Client: My target is a bacterial VOC domain-containing protein: MAIVLDHTVLPARDHEGSARFFAEVMGLRYEGPDRHFAPVRVNSALTLDFIRSEQPIEGHHLAFRVDDAEFAGILRRLQAKSIPYGDDPRTPDNLKTSHPLAAQGLYFVDPNGHLFEVMTNP

The starting design is a 91-residue minibinder: MKVEIIGPKKGLLQIVIEYKGYRFRVTVSKFGNWLFFLIIDLKTKELLRYNDDNKSYPYFLDDYRDLSDEEIQEIVSVAREAYREVFEDAR

Predicted complex (target, then binder):
Amino acid sequence: MAIVLDHTVLPARDHEGSARFFAEVMGLRYEGPDRHFAPVRVNSALTLDFIRSEQPIEGHHLAFRVDDAEFAGILRRLQAKSIPYGDDPRTPDNLKTSHPLAAQGLYFVDPNGHLFEVMTNP
Amino acid sequence: MKVEIIGPKKGLLQIVIEYKGYRFRVTVSKFGNWLFFLIIDLKTKELLRYNDDNKSYPYFLDDYRDLSDEEIQEIVSVAREAYREVFEDAR
Repeated sequence: MAIVLDHTVLPARDHEGSARFFAEVMGLRYEGPDRHFAPVRVNSALTLDFIRSEQPIEGHHLAFRVDDAEFAGILRRLQAKSIPYGDDPRTPDNLKTSHPLAAQGLYFVDPNGHLFEVMTNP
Repeated sequence: MKVEIIGPKKGLLQIVIEYKGYRFRVTVSKFGNWLFFLIIDLKTKELLRYNDDNKSYPYFLDDYRDLSDEEIQEIVSVAREAYREVFEDAR
């Protein structure tokens, strides 16, 4: 049996709105709250649980490996919704898509300050 | 504050604000009913601020201790007004 990351928790000012934002950009589904969490299933193994926080939120950095079709869809939705993205974690607003370790990559920031990285295979 | 609009680009606004020797790029965007801001120091490339409606808890790196919370909120206010003039008052 291998160790599998089953879920991780992301703090959010508006946890359901944050789940909708993430799901919409990534092409995933948000199907409503589960107790205190707004969960988004990323794949067959991983769920992201957004939880409401009234305290200061430190941004988390999560990176996702995707295929070419998923990347194109994510980029299209970022552009259609006028959400800033970039090719460097320190300038996620330069509207470029490149990555030193992948064929393509991008970063975007959610309203809580979480940095999401999306990259294809080299 | 000295403000330069670098322009709307694909539905978002980017401006440069010069203040107290800093040069910040502020990118303003809207998602649903959220208006949020990315503030990037153009010299250090540090990302400082994320959300206009994160009403309670801005976090800044130690390198910006000479900017008060009120000064940061004024930078945000300038960027917000610029966004509204470009996207909410445009024809």

Where does it sit?

Consultant: Every structure and binding outcome here is a computational prediction, not a measurement. The binder lays its strands across a largely nonpolar patch that includes target F21, I83, P84, V109 and P111, touching it with its own L12, F31, W34, F36 and L38. To one side, binder Q14, R25 and T27 make polar contacts with target D93.

Client: What is the expected effect of K30G/L38N/I40L on binding?

Consultant: It is expected to diminish binding greatly, so the start remains the running best. There, binder L38 rests on target P84 and V109, I40 meets target T91, and K30 grazes target K81. The variant has no reliable placement. A polar asparagine may suit that nonpolar surface poorly, and glycine may loosen the strand, but the effects cannot be separated.

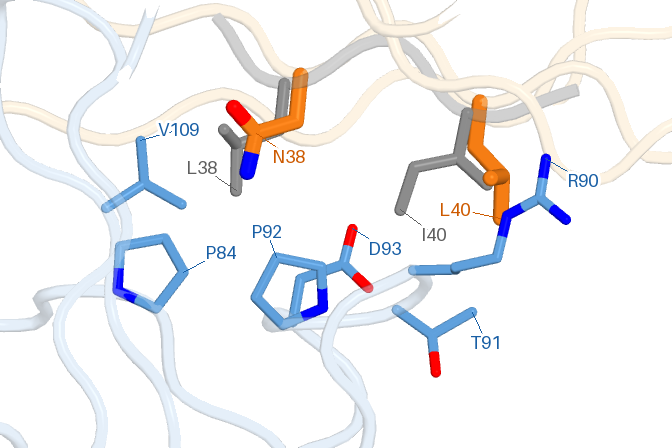
L38N and I40L near target P84, T91 and V109, with old side chains gray, new ones orange and target residues blue. Each close-up shows one of several predicted models, with close polar atoms joined by dashes; the description keeps to bonds found in a majority of the models.

Client: I only have budget for predicted improvements. Does W34L qualify?

Consultant: It doesn't; predicted binding drops sharply. Binder W34 lies against target D14, G17 and P111, and with leucine no dependable complex emerges. Leucine is also hydrophobic, so the position probably needs the breadth of the tryptophan ring.

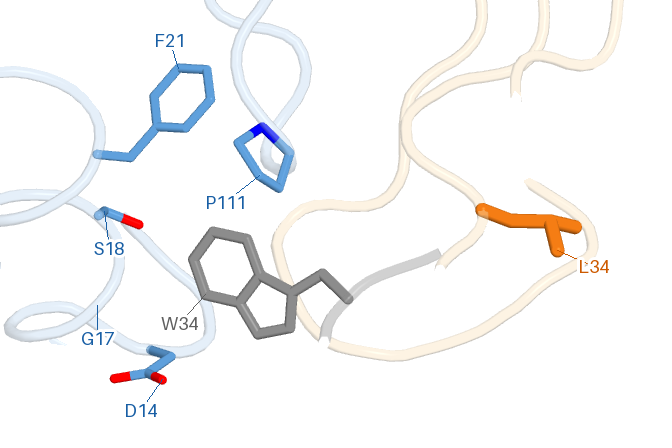
W34L laid onto the earlier design's pose, beside target D14, G17, F21 and P111.

Client: Would K9M/N51Q be considered affinity-maturing?

Consultant: No, predicted affinity stays about flat, and neither mutation is kept. Binder M9 touches target L95 as the lysine does. Q51 stays against target P111 but lacks the asparagine's hydrogen bond to its backbone, which suggests that bond is dispensable.

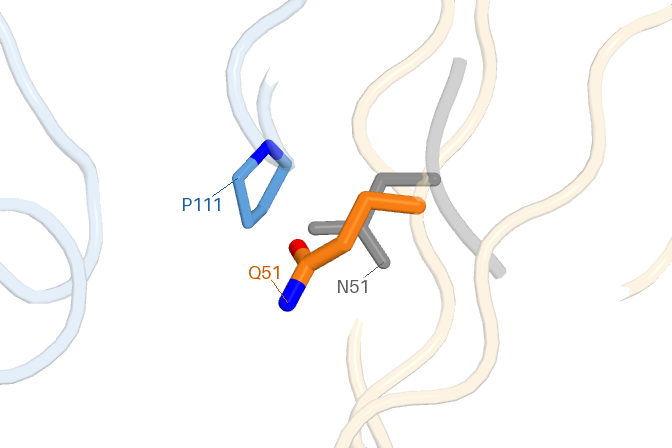
N51Q beside target P111.

Client: Where does G11N/F31Y/N51Q land relative to the running best?

Consultant: Above it in the predictions, so it becomes the running best. Binder Y31 keeps a ring against target F21 and I83 and adds a hydrogen bond to target E24, which phenylalanine cannot offer. Binder N11 and S29 gain hydrogen bonds with target S82 while K10 loses its own, and Q51 only brushes the target. The tyrosine hydroxyl is a plausible contributor, though no design isolates it.

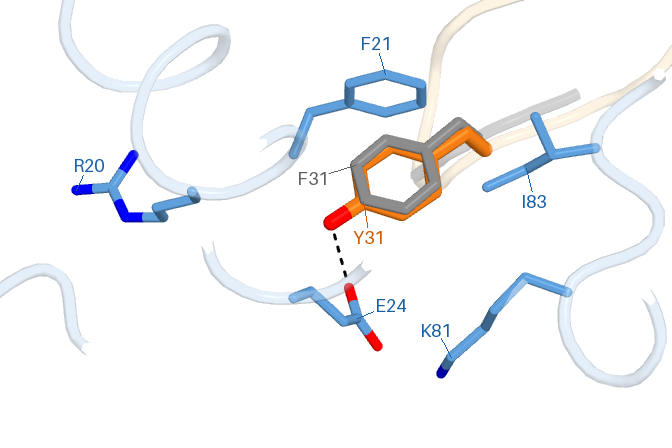
F31Y among target F21, E24, K81 and I83.

Client: Does T27E/L38M/K45E lose or gain affinity?

Consultant: It loses a great deal of predicted affinity and is set aside. Binder T27 hydrogen-bonds to target D93, L38 covers target P84 and V109, and K45 skims target R90. The variant cannot be placed with confidence. Glutamate at 27 may be repelled by D93, but the other mutations could share the blame.

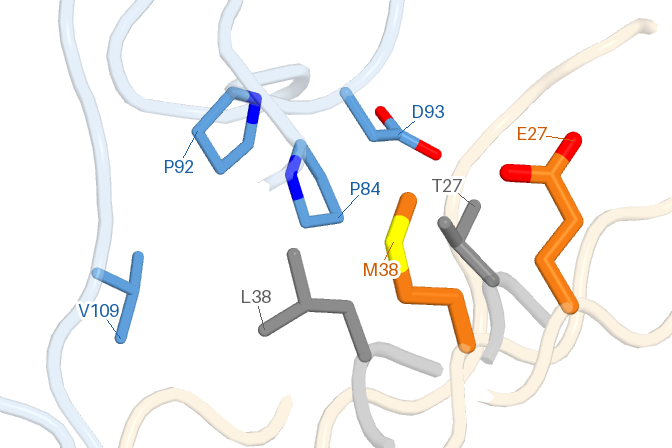
L38M and T27E near target P84, D93 and V109.

Client: Would L12M/Q14A/Y57E be a gain or a loss for binding?

Consultant: A predicted loss, so it is not kept. Binder M12 retains target S82 and P84 and also reaches L95. Alanine cannot make Q14's hydrogen bond to the target D93 backbone, and E57 gives up a faint touch on target R13. Those losses may outweigh the added contact.

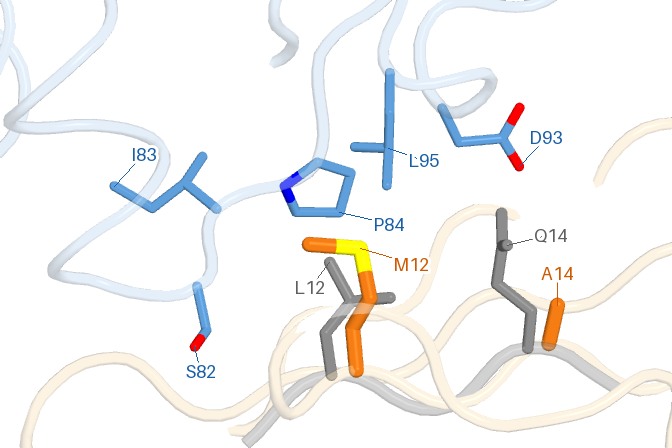
L12M and Q14A near target S82, P84, D93 and L95.

Client: What effect should I expect from Y31G/R49H?

Consultant: It is expected to diminish binding severely and is dropped. In the running best, Y31 engages target F21, E24 and I83, while R49 hydrogen-bonds to the backbone of target G113. The variant finds no convincing arrangement. Removing the whole ring probably leaves a gap, although histidine's part is unknown.

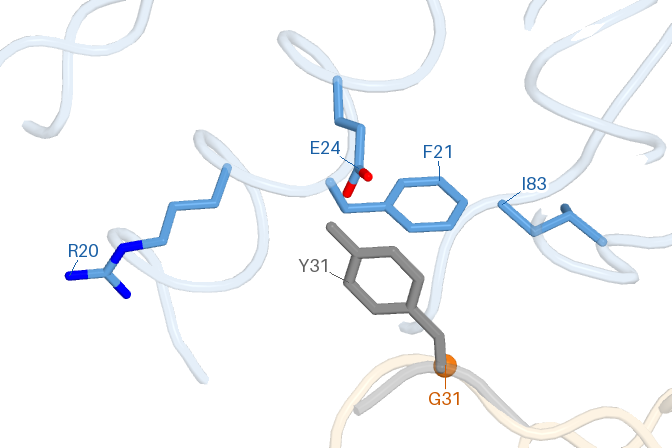
Y31G laid onto the earlier design's pose, near target F21, E24 and I83.

Client: Does Q73E qualify for my budget?

Consultant: It doesn't; computed binding is essentially flat, and the running best stands. Position 73 is on the binder's helix, where neither glutamine nor glutamate makes lasting contact with the target.

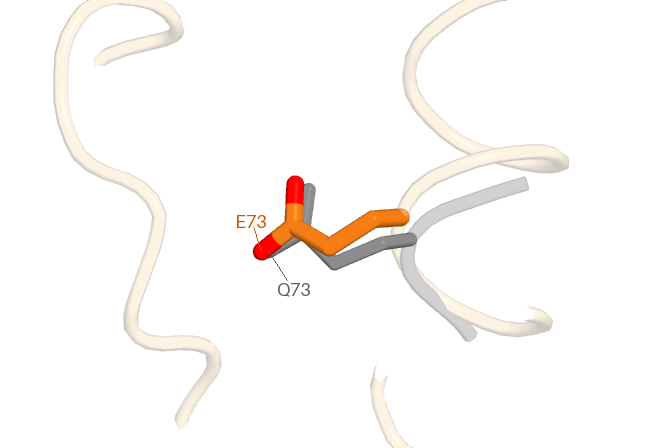
Q73E, with no target residue close enough to be drawn.

Client: Would L38I/R49V mature affinity?

Consultant: Yes, it is predicted to, and it becomes the running best. Binder I38 covers target P84 and V109 as leucine does. V49 trades arginine's hydrogen bond to target G113 for nonpolar contact spanning V109, P111 and G113. Elsewhere, binder K45 settles against target R90, while N11 loses its bond to target S82 and F36 leaves target F21. Both new side chains are beta-branched, which suits strands, and valine seems to match this surface, but the credit belongs to the pair.

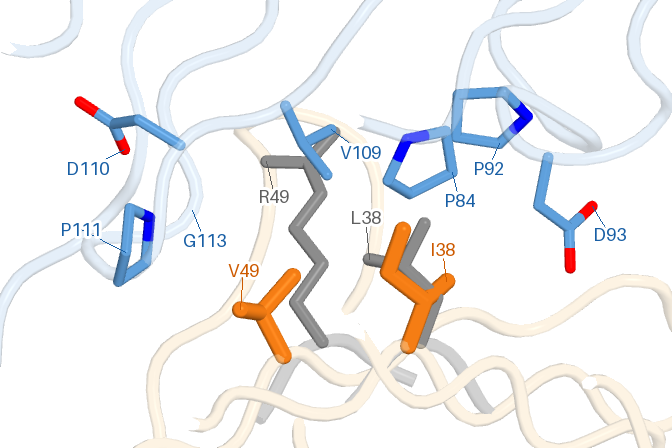
R49V and L38I against target P84, V109, P111 and G113.

Client: Where does F36W land relative to the running best?

Consultant: Above it, as modelled, and it is carried forward. Binder F36 touches only target P111, whereas W36 also reaches F21, P84, V109 and D110. Binder L47 gains contact with target R90 as well. The larger ring apparently fills space that phenylalanine leaves open in the nonpolar patch.

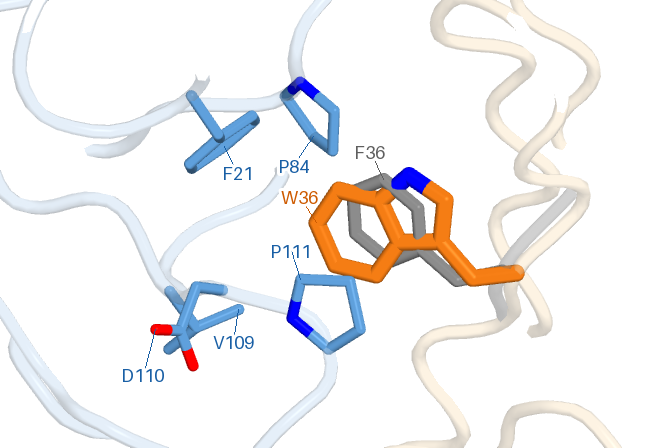
F36W among target F21, P84, V109, D110 and P111.

Client: Does K9M/W34L gain or lose affinity?

Consultant: It loses heavily in predicted affinity and is not kept. In the running best, W34 hydrogen-bonds to target D14 and lies over G17, S18, F21 and P111, while binder K9 meets target L95. The variant has no trustworthy pose. Since W34L alone has the same effect and K9M is tolerated alongside N51Q, the missing tryptophan is the likely cause, even with W36 nearby.

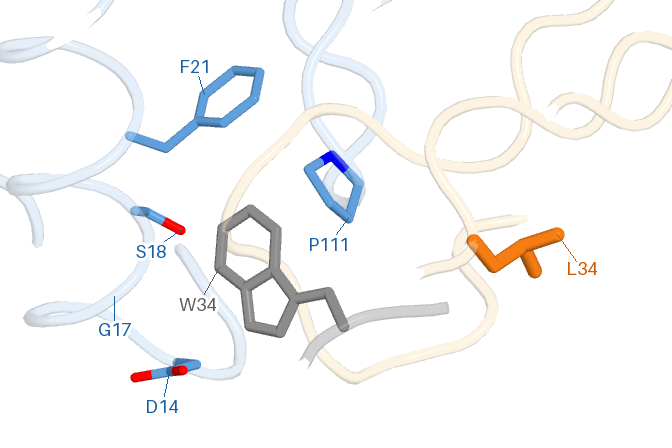
W34L laid onto the earlier design's pose, near target D14, G17, S18, F21 and P111.

Client: Is L12M/K30R a gain or a loss?

Consultant: Neither, by prediction, so the running best stays. Binder M12 keeps target S82 and P84 and exchanges L95 for I83. R30, like the lysine, only grazes target K81. Both mutations preserve side-chain character, which may be why little changes.

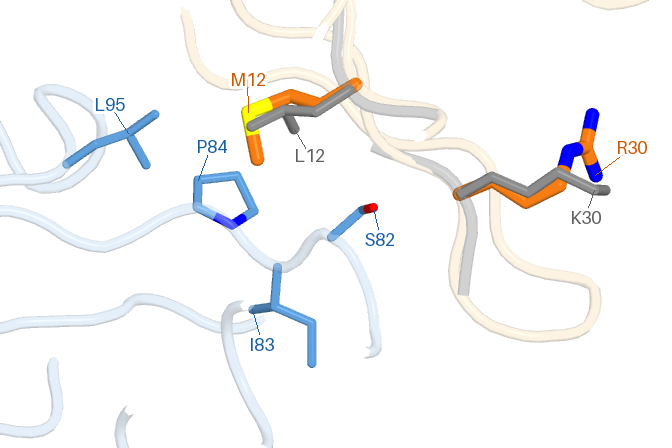
L12M and K30R, with target S82, I83, P84 and L95.

Client: What is the expected effect of Y31K/K45R/S56R?

Consultant: It is expected to diminish binding greatly and is discarded. Binder K31 keeps target F21 but loses E24, K81 and I83. R56 loses serine's hydrogen bond to the target N112 backbone, while R45 adds one to target T91. The binder shifts, and its W34 parts from target D14, G17 and S18. Losing the ring at 31 would fit the glycine result too, but neither design changes that position alone.

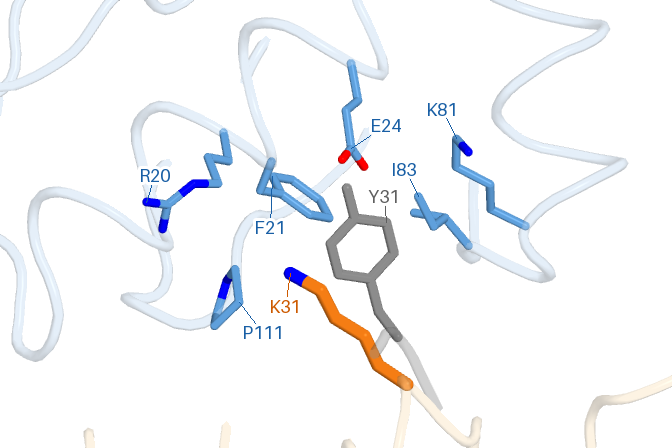
Y31K near target F21, E24, K81 and I83.

Client: Does L12Q earn a place in my budget?

Consultant: It doesn't; predicted binding goes down. Binder L12 nestles against target S82, P84 and L95. Glutamine replaces that packing with a hydrogen bond to the S82 backbone, and binder S29 loses its own bond there. The new bond seems a poor exchange for nonpolar contact.

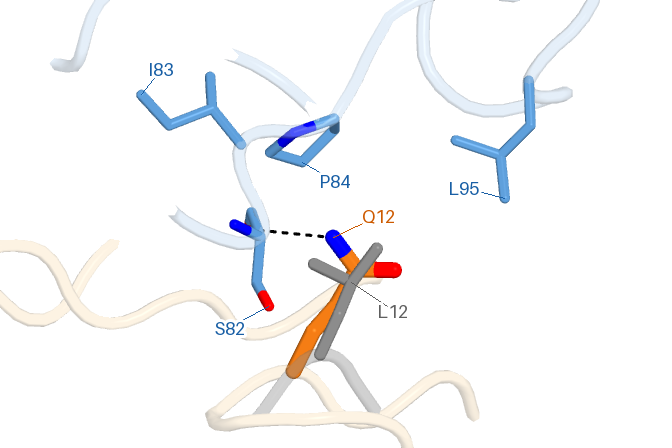
L12Q beside target S82, P84 and L95.

Client: Would K55P/D62Y count as affinity-maturing?

Consultant: No, it erodes predicted affinity and is left behind. Neither original residue has a stable target contact. Binder P55 gains a backbone hydrogen bond to target R13, and Y62 brushes target R90, which binder L47 no longer touches. These contacts do not clearly explain the decline.

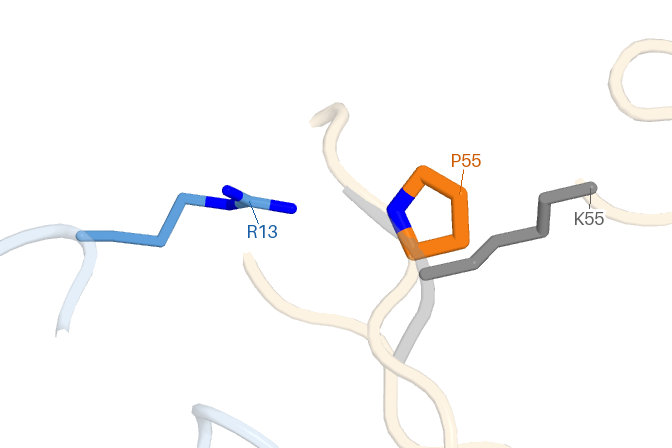
K55P beside target R13.

Client: Where does L12N/K45E land?

Consultant: Below the running best in predicted binding. Binder N12 hydrogen-bonds to the target S82 backbone but gives up P84 and L95. E45 stays against target R90 and adds a salt bridge. The pose moves, breaking hydrogen bonds from binder K10 and S29 to target S82, and from W34 to target D14. As with glutamine, a polar residue at 12 is the likely liability.

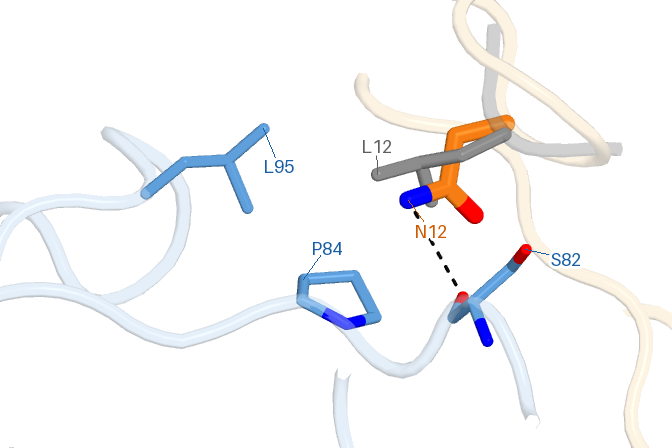
L12N near target S82, P84 and L95.

Client: Which design is best overall?

Consultant: The one carrying G11N/F31Y/F36W/L38I/R49V/N51Q. It is predicted to bind far better than the start, with a confidently modelled interface.

Its sequence is: MKVEIIGPKKNLLQIVIEYKGYRFRVTVSKYGNWLWFIIIDLKTKELLVYQDDNKSYPYFLDDYRDLSDEEIQEIVSVAREAYREVFEDAR

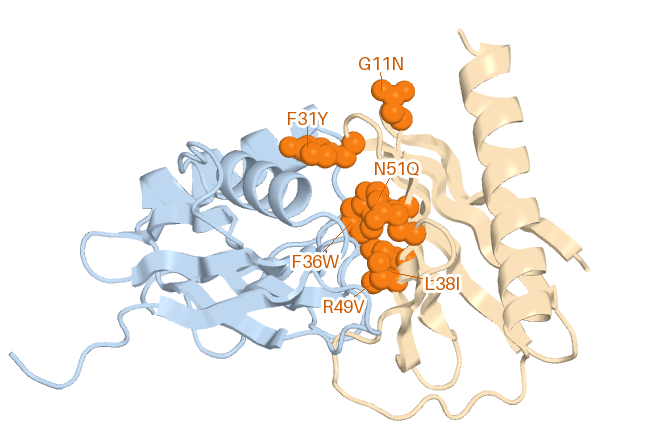
The whole final complex, with the target pale blue, the binder pale orange and side chains that differ from the start as orange spheres.

Client: What does this target want from a binder?

Consultant: The predictions favor large aromatic rings on the binder's strands, covering the patch around target F21, P84, V109 and P111. Tryptophans at binder 34 and 36 have the clearest support, from single mutations. Tyrosine at 31, reaching target E24, and branched nonpolar residues at 38 and 49 are favored too, though only on evidence from combined mutations. Binder 12 appears to need a nonpolar side chain, leucine or methionine, against target P84. Around this core, the best design keeps polar links from binder Q14, R25 and T27 to target D93, from S29 to target S82, and from S56 to target N112.

The predictions disfavor shrinking binder W34 to leucine or making position 12 polar. Less certainly, they argue against removing the ring at 31, putting asparagine at 38, or placing an acid beside target D93. An added hydrogen bond or salt bridge is no assurance of better predicted binding when nonpolar packing is lost in the same design.